Designing a nanobody against a betaproteobacterial copper-binding protein

The chemical problem at this site was to cover a mixed surface. On this copper-binding protein from a Betaproteobacteria bacterium, greasy methionines and aromatic rings lay among acids, lysines and exposed strand backbone, so a binder had to bury the oily parts without leaving polar groups unpaired. All structures and binding outcomes here came from a prediction model, and none was measured.

Target sequence: MEMKGVGADKKSEAQSHKGIGTVKKIDPASGKVTIAHGPIATMKWPAMNMTFTVKDKALLGKFSQDKKVEFEFVEQGSDYLITSVK

Starting nanobody: QVQLVETGGGLVQAGGSLRLSCATSGFTFTNVAEGWYRQAPGKERELVASIVNYEYIRYADSVKGRFTISRDNAKNTISLEMNSLKPDDTAVYYCNIKDLDSSGDSNWGQGTQVTVSS

A model of the two together, with the target as the first chain:
């Protein structure tokens, strides 16, 4: 493995972050989901409420009020974009 | 109404220092992200430093050890102390506030130009 990165995905520059939490609010029109999540050390965030953006409508459909989720997100500008959810 | 006013930009030689200031007003957010972002010509706006809920600070890797973000809670002012400046730090610097509970929408200042010459 070259020390200059993994070489498998040259376009994957944004660090992915993982969170676990409970869905508190969904705004389908804007694609916003507010999650009460546990600590996210890679962001230096404590347990808190955070509003995320979900651009993929199929992914947005996996969220529902009060559902516990494990999710991944990236930063894009000042936005926190969810990229996956289980 | 959120209002953000940046000051402190200018022209400085490499190795020099600048202090940016952002006067903030017009919000009562209890769950808030505040920060400094920058945008160089032809590039995307990127995080420089952030403070979450007045306490939790994070820096971009490119500025760690050189820049310090701070908040004066009495004056509602967010400052960015920039030391050991490099030409690559040349950008328009923006102050940002984001309500983390509701819409999650960012509020931006007008920006202040920082130019670092060799």
């Amino acid at each position: 493995m070259e020390m200059k990165g993994v070489g498998a995905d040259k376009k994957s520059e944004a660090q992915s972050h993982k969170g676990i939490g409970t869905v508190k609010k969904i705004d389908p029109a804007s694609g916003k989901v507010t999650i009460a999540h546990g600590p996210i050390a890679t962001m230096k965030w404590p347990a808190m409420n955070m509003t995320f953006t979900v651009k993929d409508k199929a992914l947005l459909g996996k969220f529902s009020q009060d559902k516990k989720v494990e999710f991944e997100f990236v930063e894009q500008g000042s936005d926190y974009l969810i990229t996956s959810v289980k | 109404q959120v209002q953000l006013v940046e000051t402190g930009g200018g022209l400085v030689q490499a190795g020099g220092s600048l202090r940016l200031s952002c006067a903030t007003s017009g919000f009562t957010f209890t769950n808030v992200a505040e920060g400094w972002y920058r945008q160089a010509p032809g590039k995307e706006r990127e995080l420089v430093a952030s403070i979450v809920n007045y306490e939790y600070i994070r820096y971009a890797d490119s500025v760690k050890g050189r820049f310090t973000i701070s908040r004066d809670n009495a004056k509602n002012t967010i400052s960015l102390e920039m030391n050991s400046l490099k030409p690559d730090d040349t950008a328009v610097y923006y102050c940002n506030i984001k309500d983390l509970d509701s819409s999650g929408d960012s509020n931006w200042g007008q920006g202040t130009q920082v130019t670092v010459s060799s």

Numbering runs sequentially along each chain, without an antibody scheme. Every change was made in the binder, on the best design so far, which I call the template.

Variant 1. Ser103 in CDR3, whose backbone hydrogen-bonded to target Lys32, was changed to Ala. The binder's predicted hold on the target was about the same, and the starting design stayed as the template. Ala103 kept the backbone bond and also packed against that lysine, suggesting that the serine hydroxyl had contributed little.

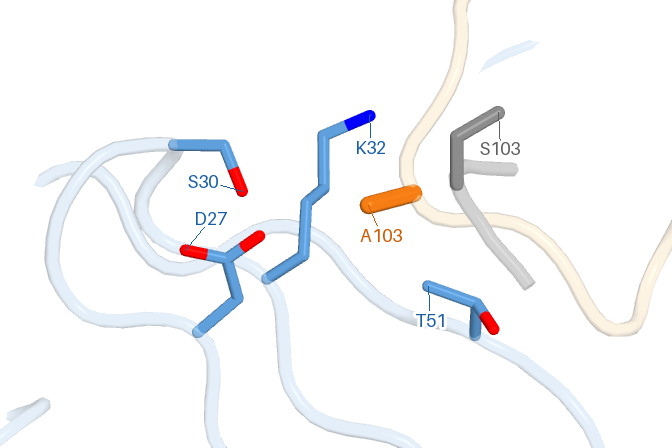
Ser103 to Ala near target Asp27, Ser30, Lys32 and Thr51, with the old side chain gray, the new one orange and target residues blue. Each close-up shows one of several predicted models, with close polar atoms joined by dashes; only those that persist from model to model count as bonds in the text.

Variant 2. Asp105 in CDR3, which formed a salt bridge with target Lys32, was changed to Arg. Judged against the template, this gave much weaker predicted binding and was dropped. Arg105 found no lasting partner. The bridge was gone, and putting a bulky positive group near a lysine probably carried a penalty of its own.

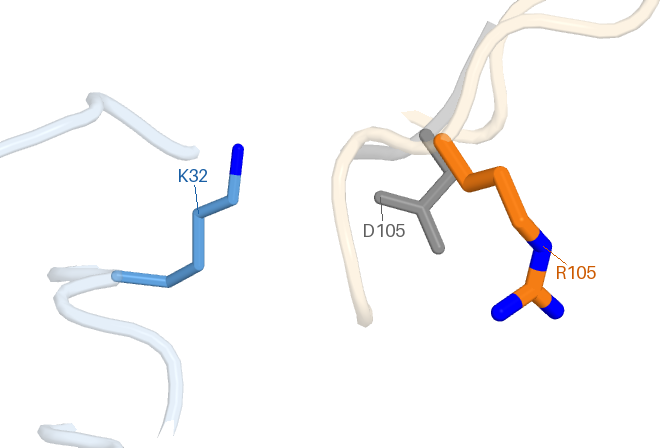
Asp105 to Arg beside target Lys32.

Variant 3. The changes were Val32 to Pro, Val52 to Ile, Asp105 to Gly and Ser106 to Gly. Val32 in CDR1 had no steady contact, Val52 in CDR2 lay against target Met48, Asp105 paired with target Lys32, and Ser106 hydrogen-bonded to target Ser78. Once these were applied, binding was expected to weaken greatly, so the template stood. Ile52 added contact with target Trp45, but the glycines held nothing, and binder Leu100 gained target Met48 while losing a backbone bond to target Thr51. Adjacent glycines may have loosened CDR3, or the proline may have distorted CDR1.

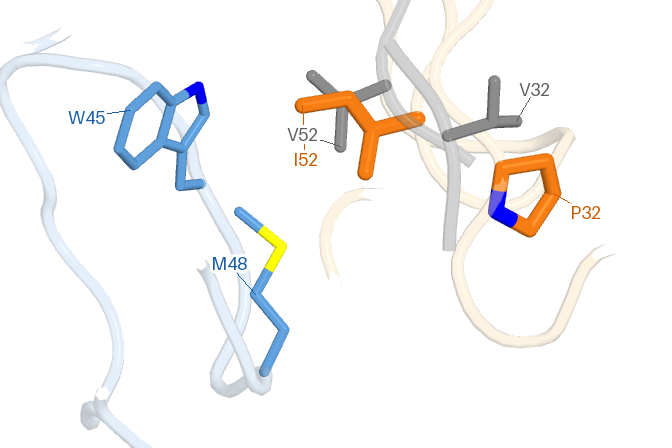
Val52 to Ile and Val32 to Pro, with target Trp45 and Met48.

Variant 4. This combined Ala33 to Lys, Val52 to Ile, Ser103 to Ala and Gly104 to Lys. Ala33 in CDR1 had no steady contact, Val52 touched target Met48, Ser103 bonded to target Lys32, and Gly104 grazed target Lys32 and Thr51. Per the model, the set probably boosted affinity, and it became the template.

Lys33 hydrogen-bonded to target Tyr80 and the backbone of target Ser78, the latter a bond that binder Lys98 gave up as it came near the like charge of target Lys32. Ile52 covered target Trp45 and Met48, Ala103 rested on target Asp27 and Lys32, and Lys104 made no steady contact. Longer polar reach and fuller hydrophobic packing plausibly helped, though the credit could not be divided.

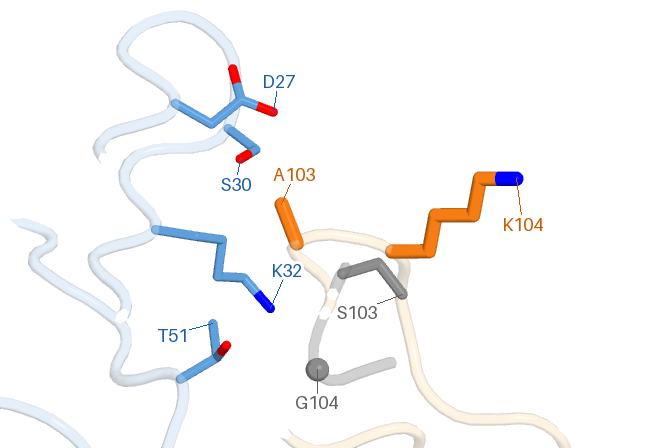
Ser103 to Ala and Gly104 to Lys, with target Asp27, Ser30, Lys32 and Thr51.

Variant 5. Asn31 went to Phe, Arg58 to Lys, Leu100 to Phe and Asp101 to Glu. Asn31 had bonded to the backbone of target Asn49, and Arg58 had paired with target Glu75. Leu100 had lain on target Met50 while its backbone bonded to target Thr51, and Asp101 had brushed the target nearby. With these changes the predicted hold loosened drastically, and they were discarded. The model could not place the binder reliably, so new contacts could not be read. Phe31, at least, had no side-chain group to replace the amide's hydrogen bond.

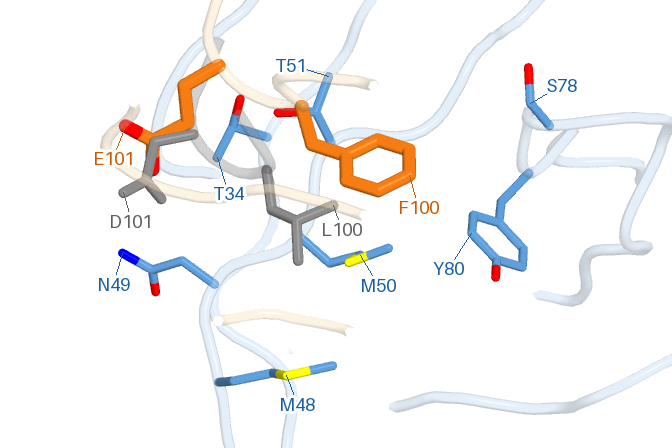
Leu100 to Phe and Asp101 to Glu, with target residues including Asn49, Met50 and Thr51.

Variant 6. Val32 went to Tyr, Lys33 to Tyr, Ala103 to Ser and Asp105 to Gly. Val32 had no steady partner, Lys33 bonded to target Ser78 and Tyr80, Ala103 touched target Asp27 and Lys32, and Asp105 bridged to that lysine. Against the template, computed binding was greatly diminished, and nothing was kept. The binder shifted, leaving Tyr33 just brushing target Tyr80 and Ser103 against target Lys25 and Thr34. New contacts, including a backbone bond from framework Arg45 to target Ser78, apparently did not make up for losing the lysine's bonds and others, such as binder Asn31 to target Asn49 and binder Lys98 to target Asp79.

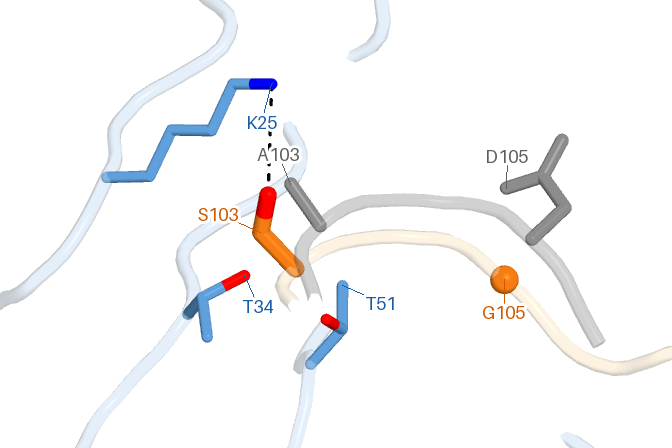
Ala103 to Ser and Asp105 to Gly near target Lys25, Thr34 and Thr51, with the old binder laid onto the new pose.

Variant 7. Leu100, seated on target Met50 and backbone-bonded to target Thr51, was changed to Ile. Binding was expected to weaken, so Leu stayed. Ile100 kept the same contacts and binder Lys33 gained packing on target Tyr80, but binder Asn31 lost its bond to target Asn49. Since these isomers differ only in branching, the position seemed sensitive to shape as well as greasiness.

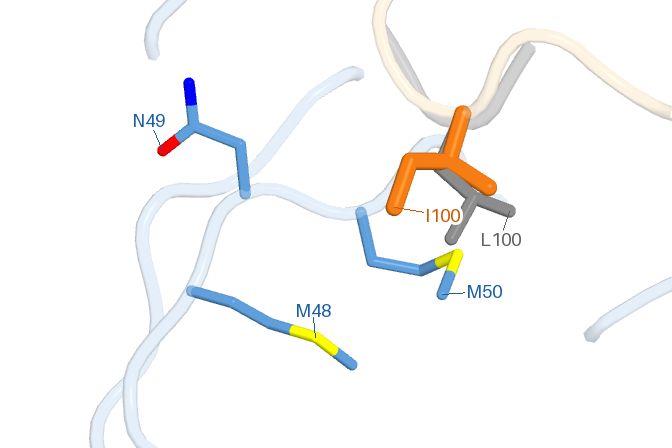
Leu100 to Ile beside target Met48, Asn49 and Met50.

Variant 8. The changes, all in CDR3, were Asn96 to Tyr, Leu100 to Lys, Ser102 to Asn and Ser106 to Thr. Asn96 and Ser106 had skimmed target Ser78, Leu100 had covered target Met50, and the backbones of Leu100 and Ser102 had bonded to target Thr51. Per the model, affinity probably fell sharply, and the template was retained. No trustworthy pose emerged. A charge against methionine was one plausible cost, though it was not tested alone.

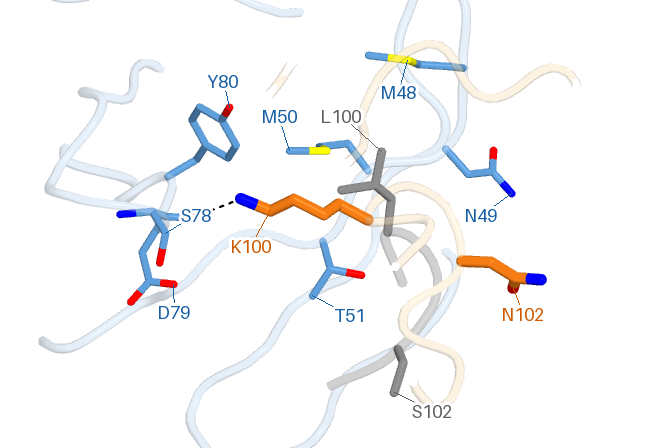
Leu100 to Lys and Ser102 to Asn, with target residues including Met48, Met50 and Thr51.

Variant 9. Asn31 went to Arg, Ile52 to Met, Asn96 to Ser and Ser102 to Thr. In the template these respectively bonded to target Asn49, covered target Trp45 and Met48, grazed target Ser78 and bonded to target Thr51. The modelled hold became far looser, and the set was rejected. The binder's position was too uncertain to explain why, and even the conservative-looking swaps could not be cleared.

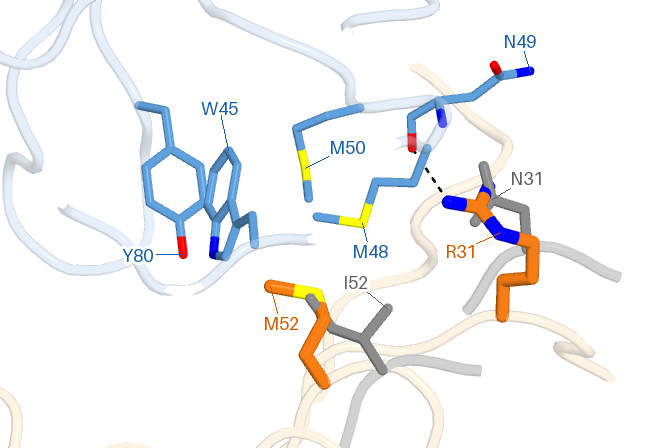
Ile52 to Met and Asn31 to Arg, with target residues including Trp45, Met48 and Asn49.

Variant 10. Lys98 went to Ser, Leu100 to Phe, Ala103 to Val and Asp105 to Glu. Lys98 had paired with target Asp79, Leu100 had engaged target Met50 and Thr51, and Ala103 and Asp105 had both met target Lys32. Relative to the template, predicted binding was far poorer, and none was carried forward. There was no dependable pose, but serine could not form the salt bridge, and a ring at 100 may have fitted badly.

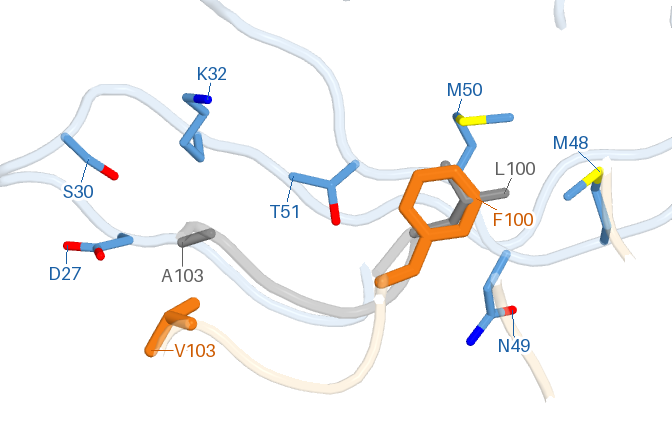
Leu100 to Phe and Ala103 to Val near target Asp27, Lys32, Met50 and Thr51, with the variant laid onto the earlier design's pose.

Variant 11. Asn31 went to Gly, Ile52 to Phe, Leu100 to Trp and Ser102 to Gly. The old residues had together gripped the target's strand from Met48 to Thr51, plus its Trp45. With these applied, binding was expected to weaken severely, and the template was unchanged. The model settled on no clear arrangement. Large rings may have crowded the methionines while the glycines slackened the loops.

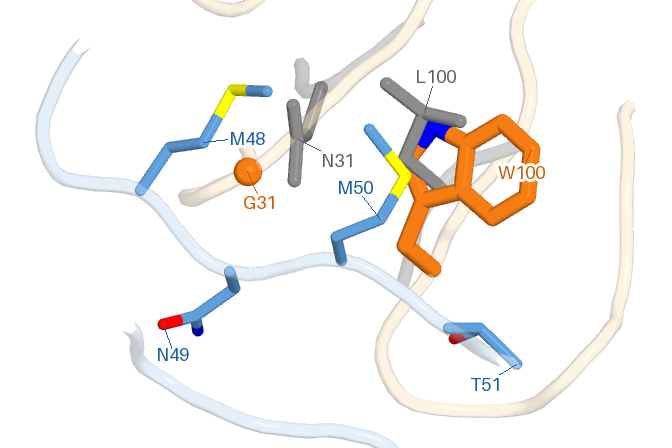
Leu100 to Trp and Asn31 to Gly, with target Met48, Asn49, Met50 and Thr51.

Variant 12. Asn31 went to Phe, Asn96 to Asp, Ser102 to Phe and Ala103 to Pro. Their partners on the target had been, in order, Asn49, Ser78 (faintly), Thr51, and Asp27 with Lys32. The model indicated a steep probable drop in affinity, so these were set aside. Without a credible pose the cause stayed open, although a ring beside a proline could have reshaped the stretch of CDR3 that bonded to the target.

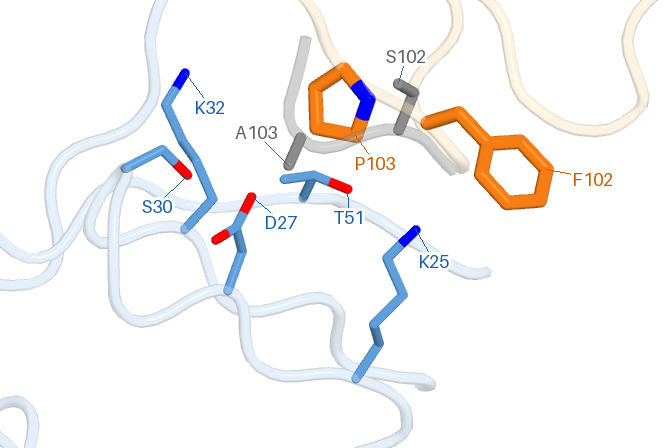
Ala103 to Pro and Ser102 to Phe near target Asp27, Lys32 and Thr51, with the variant laid onto the earlier design's pose.

Variant 13. Glu55 in CDR2, which had no steady contact with the target, was changed to Arg. The predicted hold tightened, and this became the template. Arg55 had no steady contact either, so direct interactions did not explain the gain. Longer-range electrostatics or an effect on the loop's shape were possibilities.

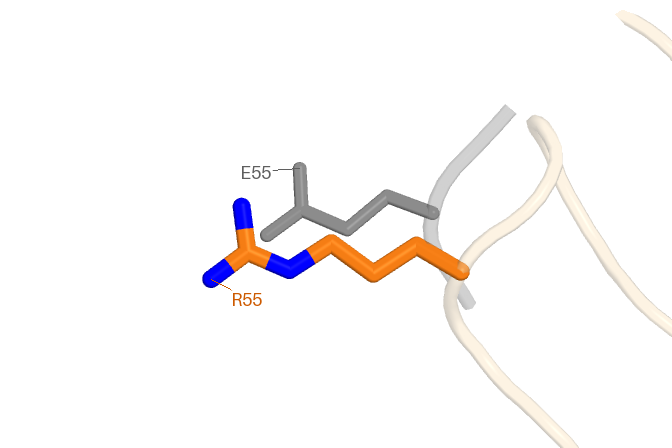
Glu55 to Arg, with no target residue close enough to be drawn.

Variant 14. Leu100, still on target Met50 and bonded to target Thr51, was changed to Tyr. Compared with the template, computed binding was greatly reduced, and Leu was kept. This change alone left the model unable to dock the binder with confidence. Together with the Ile result, it suggested a snug site suited to leucine's shape, where a misfit could disturb the neighboring backbone bonds.

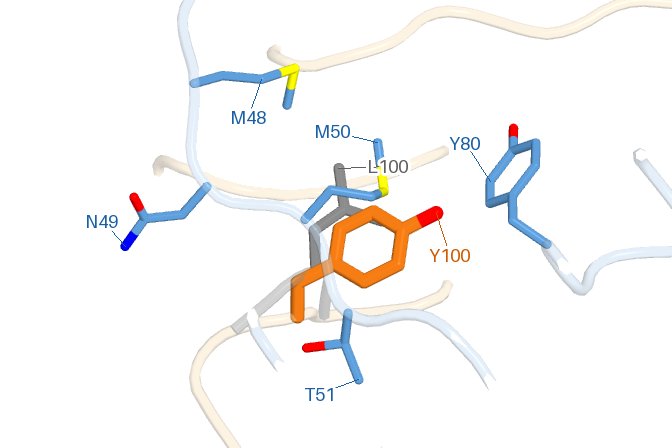
Leu100 to Tyr near target Met48, Met50, Thr51 and Tyr80, with the variant laid onto the earlier design's pose.

Variant 15. Asn31 went to Asp, Ile52 to Arg, Leu100 to Gln and Ser106 to Thr. Asn31 and Ser106 had hydrogen-bonded to target Asn49 and Ser78, while Ile52 and Leu100 had covered target Trp45, Met48 and Met50. Binding was expected to weaken greatly, and the template stood. No reliable pose was found. Putting charged and polar groups over that oily patch probably cost hydrophobic burial.

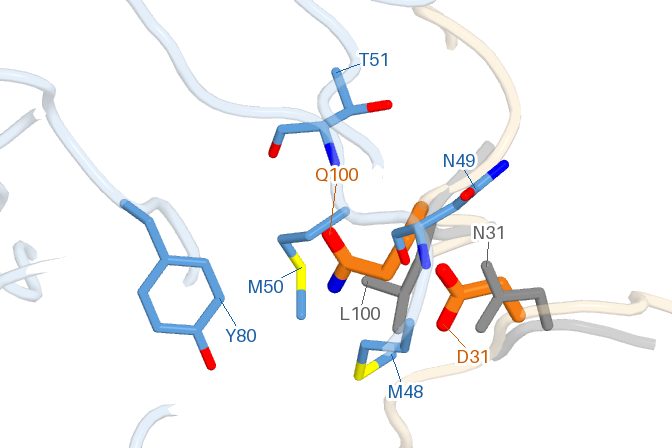
Leu100 to Gln and Asn31 to Asp near target Met48, Asn49 and Met50, with the variant laid onto the earlier design's pose.

Variant 16. Tyr54 went to Gly, Ile57 to Lys, Asp105 to Pro and Ser106 to Gly. The first two, in CDR2, had no steady contacts, while Asp105 bridged to target Lys32 and Ser106 bonded to target Ser78. Per the model, the set probably raised affinity, and it became the template. None of the new residues touched the target steadily, so contacts did not account for the gain. Pro-Gly often favors a turn and may have steadied CDR3, but the CDR2 changes could equally have mattered. The salt bridge was dispensable here, suggesting that variant 2 had suffered partly from the arginine itself.

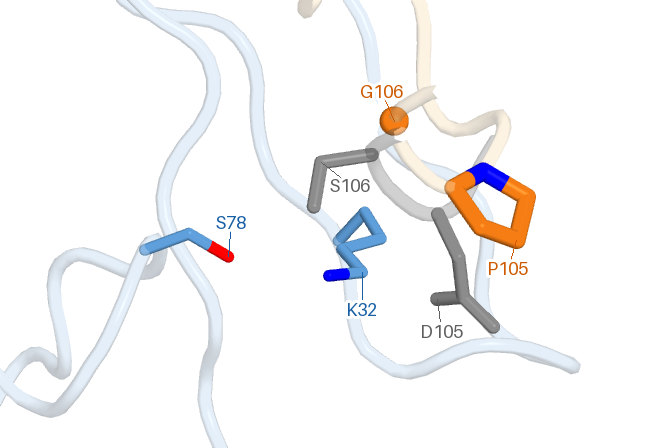
Asp105 to Pro and Ser106 to Gly, with target Lys32 and Ser78.

Variant 17. Lys33 went to Tyr, Lys57 to Thr, Pro105 to Gly and Gly106 to Ser. Only Lys33 had steady contacts, bonding to target Ser78 and Tyr80 and lying against the latter. The predicted hold loosened sharply, and the changes were dropped. Tyr33 merely grazed target Met50 and Tyr80, and Thr57 brushed target Lys44. Binder Lys98 lost its bridge to target Asp79, and Leu100 lost its backbone pairing with target Thr51. Removing Lys33 was a likely cause, though Gly105 had also accompanied large losses in variants 3 and 6.

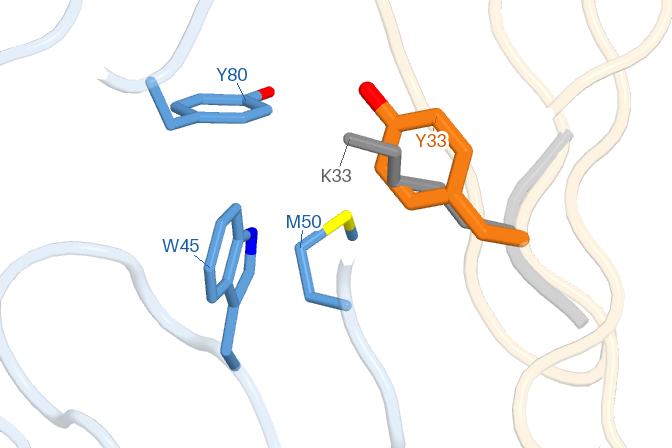
Lys33 to Tyr near target Trp45, Met50 and Tyr80, with the old binder laid onto the new pose.

Variant 18. Lys33, with those same contacts to target Ser78 and Tyr80, was changed to Val alone. Judged against the template, predicted binding was far weaker, and Lys stayed. Val33 hardly reached target Tyr80. Binder Lys98 lost target Asp79, and binder Asp101 lost its bonds to target Lys25 and Asn49. Lysine's long, amine-tipped chain apparently supported the surrounding network in a way that neither Val nor Tyr reproduced.

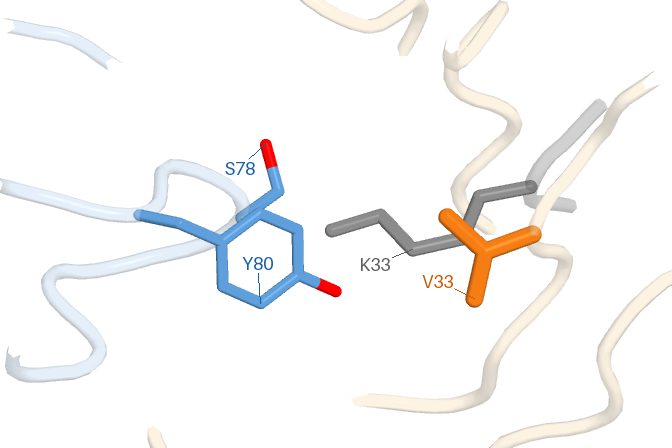
Lys33 to Val beside target Ser78 and Tyr80.

The best design was variant 16, which also carried the changes from variants 4 and 13. It had a confidently modelled interface and far better predicted binding than the start.

Final sequence: QVQLVETGGGLVQAGGSLRLSCATSGFTFTNVKEGWYRQAPGKERELVASIINGRYKRYADSVKGRFTISRDNAKNTISLEMNSLKPDDTAVYYCNIKDLDSAKPGNWGQGTQVTVSS

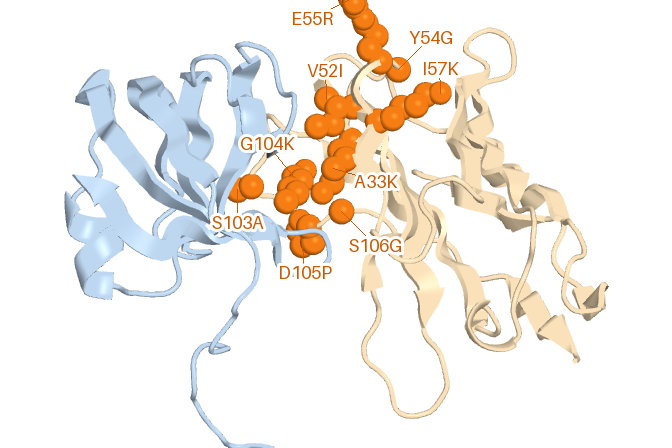
The whole final complex, with the target pale blue, the binder pale orange and side chains that differ from the start as orange spheres.

For this target, the predictions favored two side chains most clearly: Leu100 on target Met50, with its backbone and that of Ser102 bonded to target Thr51, and Lys33 reaching target Ser78 and Tyr80. The best design also placed aliphatic Ile52 over target Trp45 and Met48, small Ala103 against target Asp27 and Lys32, and polar Asn31 and Asp101 at target Asn49. Its Lys98 and Arg58 paired with target Asp79 and Glu75, while Tyr56 lay on target Pro46 and framework Tyr37 and Trp108 on target Ser78. Those roles rested on modelled contacts more than on isolated tests.

Away from direct contact, the predictions favored Arg55 and the set containing Pro105 and Gly106. They disfavored Ile or Tyr at 100, Val at 33 and Arg at 105. Less certainly, because other changes came along, they also argued against other rings or polar groups at 100, Tyr at 33, Gly at 105 and replacing Asn31.